Mutating a minibinder against a sigma-70 region 2 protein

The target is an RNA polymerase sigma-70 region 2 domain-containing protein from a Phycisphaerales bacterium.

Target sequence: MNTASGLKSCYRLELRAGSWEWEMQTRTTTQLIEGLRDPANNEAWAGFEARYRAVLIGFARRLDFSADDAEELAQHALAEFAISYRNGRYERGRGRLSSWLIGIARNLASDIRRRRRGEHRAGGESLIAELPAGDAEDEHLSRVWAKERDAAILAEAMGRLRQSARMEEHTMRAFELFVVRGMPAPAVAAECGIDVDSVYVIKNRLIKRLREIVRELTSAYDEGE

Starting binder sequence: MKKFEEILDEVDEYLIEFLRNEDKKSLKKAREKFKKIKKEAEKYFSKEALFYSLFLSFIGGEE

Predicted complex (target, then binder):
Amino acid sequence: MNTASGLKSCYRLELRAGSWEWEMQTRTTTQLIEGLRDPANNEAWAGFEARYRAVLIGFARRLDFSADDAEELAQHALAEFAISYRNGRYERGRGRLSSWLIGIARNLASDIRRRRRGEHRAGGESLIAELPAGDAEDEHLSRVWAKERDAAILAEAMGRLRQSARMEEHTMRAFELFVVRGMPAPAVAAECGIDVDSVYVIKNRLIKRLREIVRELTSAYDEGE
Amino acid sequence: MKKFEEILDEVDEYLIEFLRNEDKKSLKKAREKFKKIKKEAEKYFSKEALFYSLFLSFIGGEE
């Protein structure tokens, strides 16, 4: 089958290809967390989930979980954080949000791995592995988190750029011809009925816009060191 | 396979550095790394994934 052997699944490319159904809010981490204090604030919860779900999924995938397990881990981590925050177990001044999310995700990952190893054990006893939280492991998990955060920023920024381009009359057509079909700028200009300088203006505008979005999202993830 | 994903990570790291700080050396490196995997990336999936890969080539190759 030509589709099976020639087409491969790569979650990083699929994430970047715009499986986004909505745009994440650009609130700072502090603003998002404050909104979570009100259980009825569905907008704050949706914004928090949109920001961190992809990061958690990617984090789990780098820890070798299947796609299904990674999505389940992310959902449980988000829910557990919300409960912990509302119960006062997390306070922003006592640590970074990322450290808290990494800790929850690590514990969930450990539970999943233990259950899979122990599925054939007699008695069904759950091994609560007190995995050592060594400094080297914490630094590694933090680096993995940072990589997935940056990947999520790029994916969201690309999604916003595509949405913005779709709303401008000539921009999406010129972008498709220029980028997808590889047409030289003079040919794109002729096809769109605009001059060549306008094609280069569109390119530069798209790059500027992408840079603006990435800087906004970077700032939004900033935990205020 | 693993090498493809590692090179994509390097592309992303250089690209986000360029986007954040306008570091033209990072853009050049992102372009060079992406060229190594461009043909393989085109095999992975949908038009949308191809669009993303070509967009990276566009901004990395036009400078």

All structures and binding changes described here are a computer model's predictions, not experimental observations.

1. If we swap in D12Q/I59L, does the binder hold onto the target any differently? Yes, it is predicted to hold on better. In the binder's first helix, Gln12 still rests against target Leu154 but gives up the salt bridge Asp12 made with Arg16. In the third helix, Leu59 loses Ile59's contact with target Ile207. These losses do not explain the gain. The mutant becomes the parent.

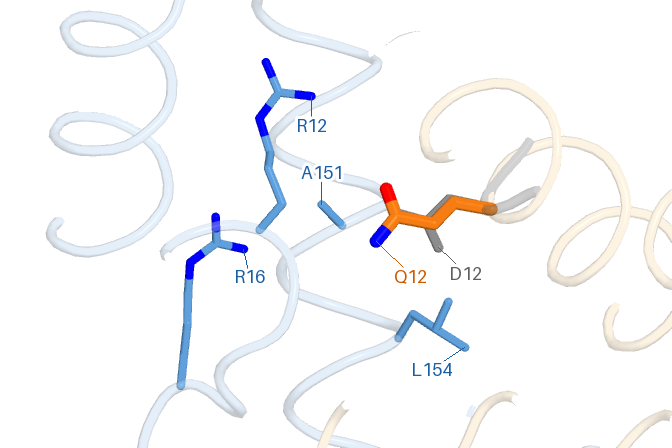
D12Q near target Arg12, Arg16, Ala151 and Leu154, with the old side chain gray, the new one orange and target residues blue. The close-ups each come from a single predicted structure, whose polar contacts are dashed; a bond that most other predictions lack is treated as absent in the text.

2. What would you expect from applying N21T/A41E to the parent? Expect weaker binding. Asn21 only grazes target Arg211 and Arg215, and Thr21 grazes just Arg211. In the second helix, Glu41 loses Ala41's faint contact with target Leu13. The binder also shifts, parting its Phe58 from target Leu206, which may matter more than either local change. The parent stays.

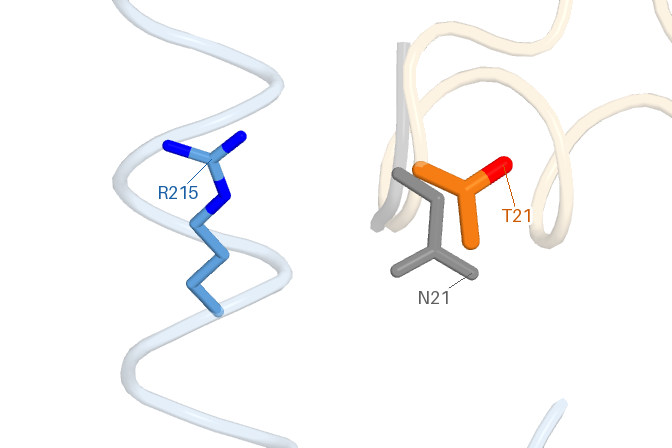
N21T beside target Arg215.

3. Relative to the parent, would R20F/F45M/E48T raise or lower binding? Lower it sharply, the model predicts, and it cannot place the mutant reliably. Binder Arg20 forms a salt bridge with target Asp150 and hydrogen bonds with Arg215 and Thr218, polar contacts that a phenyl ring cannot reproduce. Since Phe45 and Glu48 only brush the target, losing Arg20 is the likeliest cause.

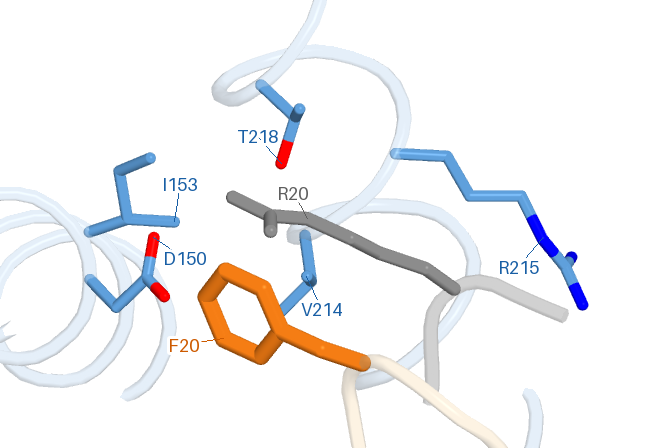
R20F among target Asp150, Ile153, Val214, Arg215 and Thr218.

4. Does F18M/R20E/E62V leave the binder better or worse off than the parent? Much worse in predicted binding, again without a dependable placement. Binder Phe18 and Glu62 have only glancing contacts, both near target Ile207. Glutamate at position 20, however, would bring a negative charge toward target Asp150, plausibly turning attraction into repulsion.

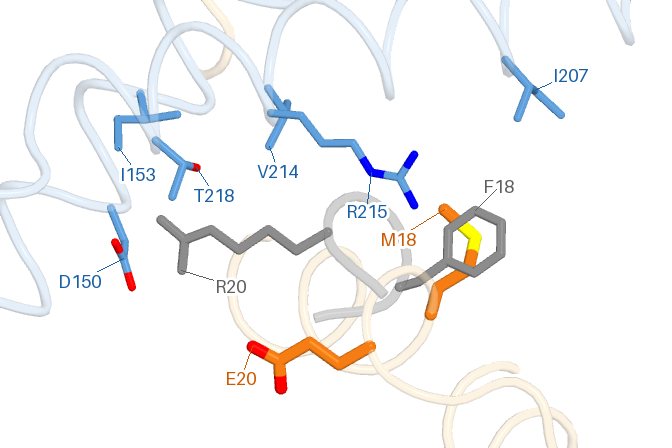
R20E and F18M laid onto the parent's pose, near target Asp150, Ile207, Arg215 and Thr218.

5. Does swapping in L15M/F18Y/L19F change the binder's hold? Yes, it is predicted to lose hold. Met15 loosens the contact Leu15 had with target Leu154, while Tyr18 stays peripheral. Phe19 keeps Leu19's contacts with target Leu210, Arg211 and Val214 and also reaches Leu154, but the binder shifts. The ring may be too bulky for a site that suits leucine.

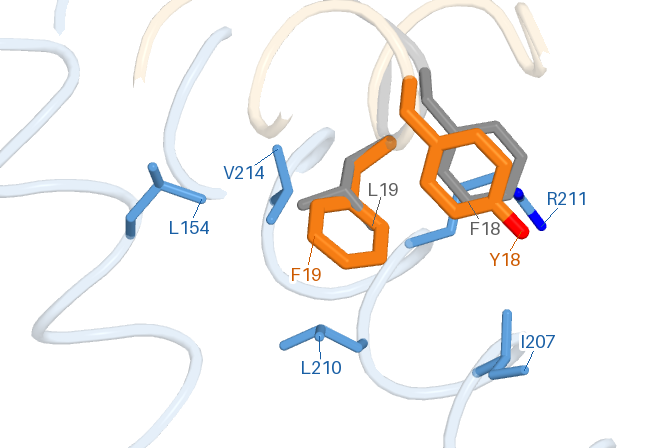
L19F and F18Y with target Leu154, Ile207, Leu210, Arg211 and Val214.

6. What would you expect from E5Q/Y44S/F58D? Expect weaker binding, probably. Gln5 loses Glu5's salt bridge with target Arg12, and Ser44 loses Tyr44's contacts with target Lys8 and Cys10. Asp58 makes hydrogen bonds involving target Val179 and Lys203 but abandons Leu206 and Ile207, greasy neighbors that a carboxylate should suit poorly. Any of these losses could contribute.

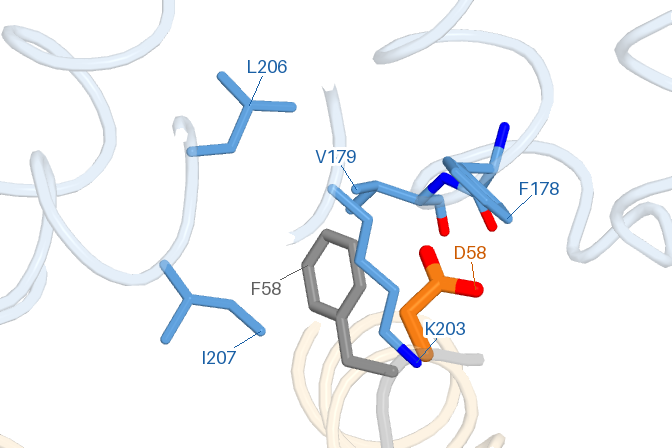
F58D among target Phe178, Val179, Lys203, Leu206 and Ile207.

7. Would E22Q/F58W be expected to raise or lower binding? Lower it, most likely. In the loop after the first helix, Gln22 still lies against target Arg211 but lacks the charge for Glu22's salt bridge. Trp58 keeps Phe58's neighbors and adds target Val179, with a shift in the binder's position. Either the lost charge or the added bulk could outweigh that extra contact.

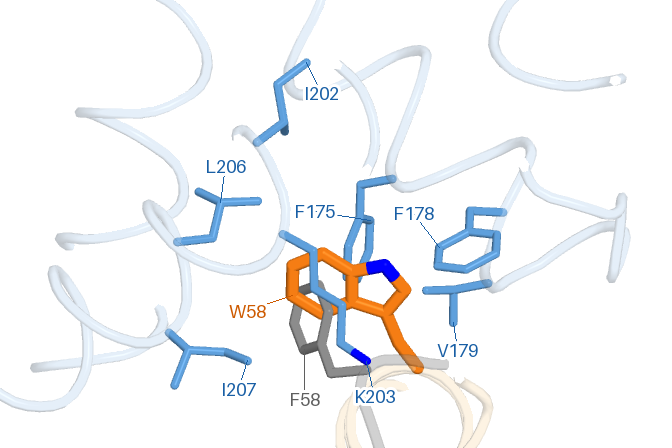
F58W near target Phe178, Val179, Lys203, Leu206 and Ile207, with the parent laid onto the mutant's pose.

8. Tell me whether D9W/L19K/E22Q leaves binding better or worse. Far worse by prediction, with no trustworthy arrangement of the complex. The mutations remove the charges that pair binder Asp9 with target Arg12 and Arg62, and binder Glu22 with Arg211. Lys19 would also put a positive charge between hydrophobic target Leu210 and Val214. Their separate costs are unknown.

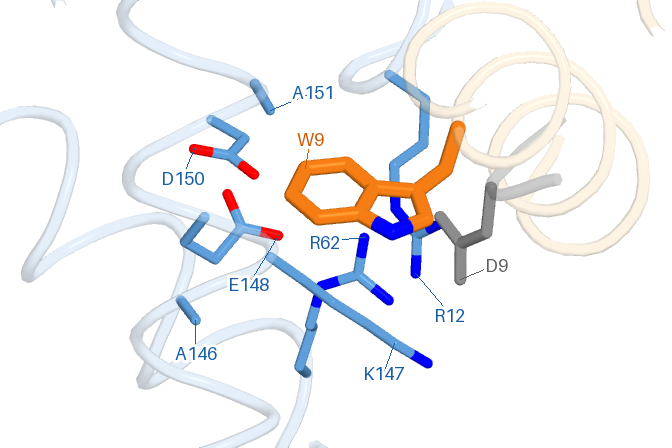
D9W laid onto the parent's pose, near target Arg12, Arg62 and Lys147.

9. If we swap in L19Y/S46Q, does the binder hold on any differently? Yes, its predicted hold is far weaker, and the model is unsure where it sits. Binder Ser46 is a loop residue with no lasting target contact, so suspicion falls on Tyr19. Its ring and hydroxyl probably fit badly where Leu19 nestles against target Leu210, Arg211 and Val214.

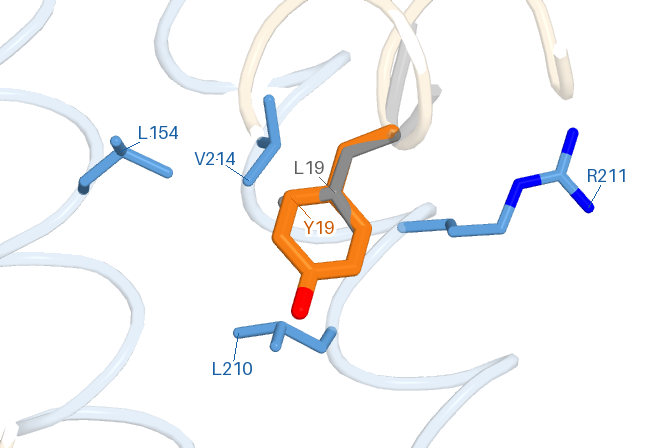
L19Y with target Leu154, Leu210, Arg211 and Val214.

10. What would you expect if L8V/L15A were applied? Expect much weaker binding. Both mutations shorten hydrophobic side chains in the first helix. Val8 loses Leu8's contacts with target Arg12 and Leu13, Ala15 no longer reaches target Leu154, and the binder moves. The lost bulk may matter at the interface, within the binder's own fold, or both.

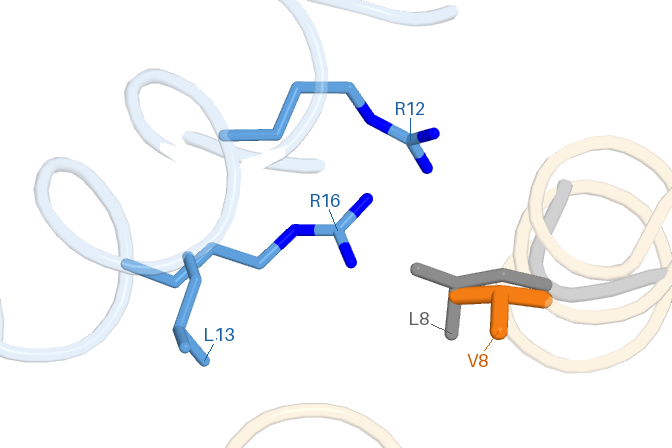
L8V near target Arg12, Leu13 and Arg16.

11. Relative to the parent, would F18L/F45W/F58V raise or lower binding? Lower it greatly, in the model. Leu18 gains a backbone hydrogen bond to target Arg211, and Trp45 loses Phe45's faint contacts. Val58 retains target Ile207 but lets go of Phe178, Lys203 and Leu206. Valine may be too short for this patch, though the other mutations could share the blame.

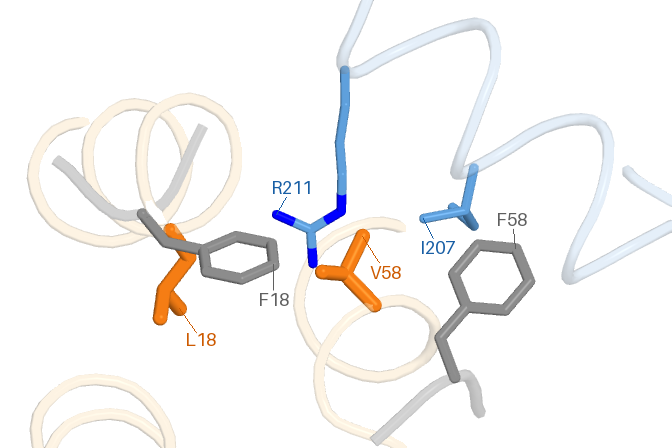
F58V and F18L near target Ile207 and Arg211, with the parent laid onto the mutant's pose.

12. Does L50F/F51Y/S57D leave binding better or worse? Neither; predicted binding looks about equal. In the third helix, position 50 stays clear of the target and Asp57 just brushes target Lys203. Tyr51 loses Phe51's contacts with target Leu15, Arg162 and Phe175 as the binder shifts, which suggests that these are dispensable here. The parent is retained.

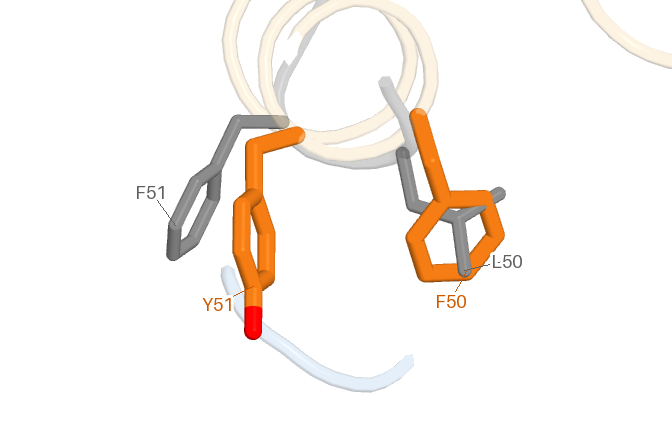
F51Y and L50F, with the parent laid onto the mutant's pose and no target residue close enough to draw.

13. Does swapping in S57Q/F58D alter the binder's hold? Yes, it is predicted to weaken. Neither Ser57 nor Gln57 touches the target consistently. Asp58 loses all of Phe58's contacts, and the displaced binder's Leu15 leaves target Leu154. As in mutant 6, the result fits a preference for a hydrophobic side chain at position 58.

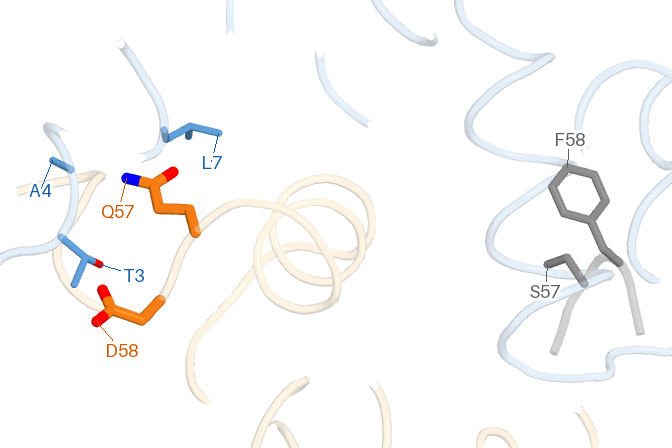
F58D and S57Q near target Thr3, Ala4 and Leu7, with the parent laid onto the mutant's pose.

14. What would you expect from I16M/N21F/F55V? Expect stronger binding, probably. Met16 keeps Ile16's contacts with target Asp150 and Ile153, and Phe21 only skims target Arg211. Val55 meets target Met158, whereas the parent's Phe55 has no stable contact. The binder resettles, bringing its Tyr52 onto target Leu154 and its Phe58 onto Leu161. A smaller residue at 55 may let the third helix seat better, but no mutation is tested alone. This mutant becomes the parent.

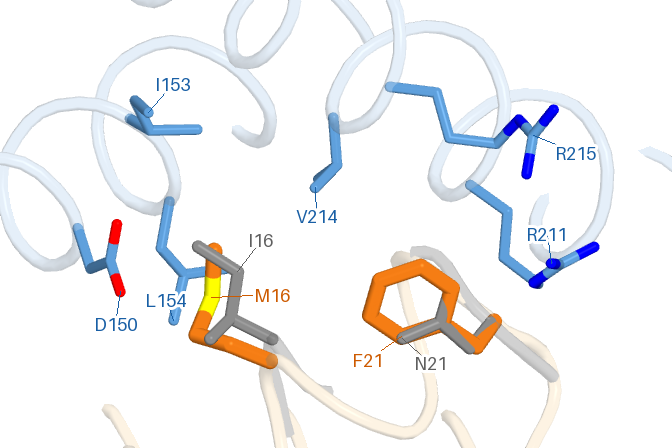
I16M and N21F near target Asp150, Ile153, Leu154, Arg211 and Arg215.

15. Would Q12K/R20M be expected to raise or lower binding? Lower it steeply, most likely. Lys12 trades Gln12's hydrogen bond to the backbone of target Lys147 for contact with Leu154. Met20 merely grazes target Val214 and Thr218, losing Arg20's salt bridge and hydrogen bonds. Binder Glu22 also loses its salt bridge with target Arg211. New hydrophobic contacts elsewhere apparently cannot replace this polar network.

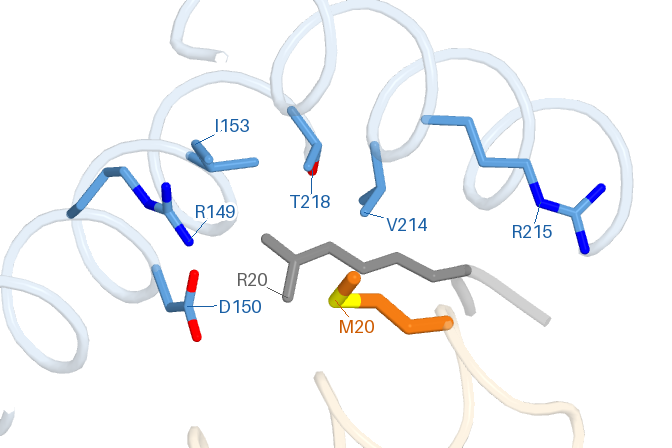
R20M among target Arg149, Asp150, Val214, Arg215 and Thr218.

16. Tell me whether L54Q/S57N/F58L leaves binding better or worse than the parent's. Better, the model predicts. Gln54 lies against target Val179 and Val180, whereas Leu54 touched Thr3. Asn57 hydrogen-bonds to the backbone of target Val179 and presses on Gly182, which Ser57 only brushed. Leu58 gives up target Leu161 and Phe178 but keeps Val179, Leu206 and Ile207. Together they seem to anchor the third helix around Val179, and the mutant becomes the parent.

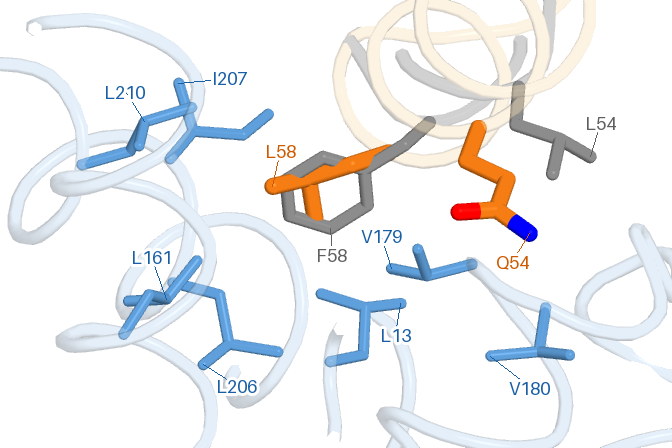
F58L and L54Q near target Val179, Val180, Leu206 and Ile207.

17. If we swap in L15I/F18Y/S53K, does the binder hold on any differently? Not really; the prediction is much as before. Ile15 sits more firmly against target Leu154 than Leu15 does, while Tyr18 loses Phe18's backbone hydrogen bond and close contact with target Arg211. Position 53 stays off the interface. The gains and losses may cancel, and the parent stays.

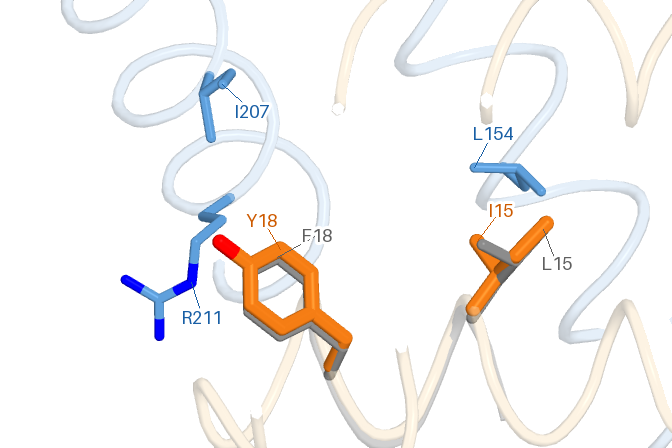
F18Y and L15I with target Leu154, Ile207 and Arg211.

18. What would you expect if D9Q/F51Y/L58I were applied? Expect weaker binding, likely. Gln9 replaces Asp9's salt bridges to target Arg62 and Lys147 with a hydrogen bond to Arg62. Tyr51 keeps target Ala155 and Met158 but loses Leu154, while Ile58 keeps Leu58's contacts and adds Met158. The lost charge is a plausible cause, though it is not isolated. The parent stays.

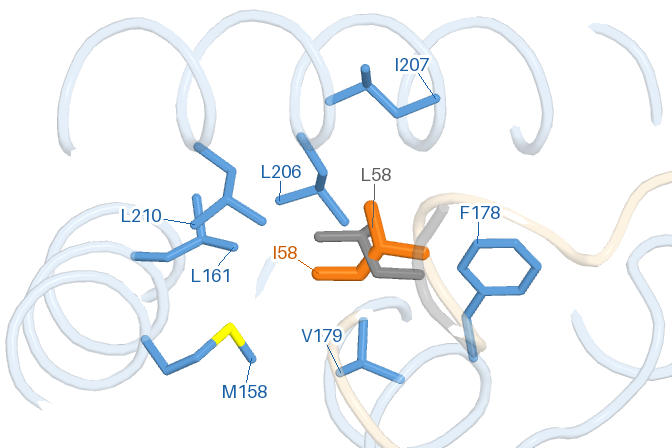
L58I among target Met158, Val179, Leu206 and Ile207.

The best design is mutant 16, which carries D12Q/I16M/N21F/L54Q/F55V/S57N/F58L/I59L. It has a confidently modelled interface and is predicted to bind far better than the starting binder.

Final binder sequence: MKKFEEILDEVQEYLMEFLRFEDKKSLKKAREKFKKIKKEAEKYFSKEALFYSQVLNLLGGEE

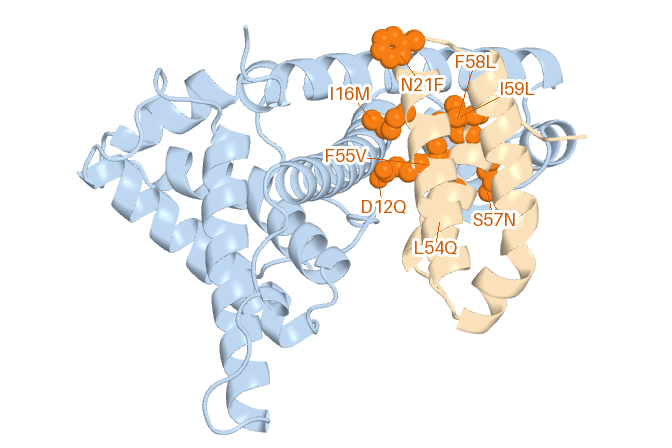
The final complex, with the target pale blue, the binder pale orange and side chains that differ from the start shown as orange spheres.

What does this target want from a binder? Because every mutant combines mutations, preferences at single positions are inferences. In and just after the first helix, the predictions favor Arg20 against target Asp150 and Thr218, and Leu19 against Leu210 and Val214. They also favor acidic residues at binder position 9, facing target Arg62 and Lys147, and at 22, facing Arg211. Binder Gln12 offers a hydrogen bond to the Lys147 backbone, Met16 covers target Ile153 and Leu154, and position 15 appears to accept leucine or isoleucine.

In the third helix, the predictions favor hydrophobic cover of target Leu154 and Met158, supplied by binder Phe51, Tyr52 and Val55. Binder Leu58 and Leu59 share target Ile207, with Leu58 also reaching Val179 and Leu206. Neutral amides at binder positions 54 and 57 suit the surface and exposed backbone around target Val179.

The predictions argue against replacing Arg20, putting an aromatic or charged residue at 19, neutralizing 9 or 22, or shortening 8 and 15 together. At binder position 58 they lean toward leucine or phenylalanine, since mutants carrying aspartate, valine, tryptophan or isoleucine there all fall behind their parents in the model.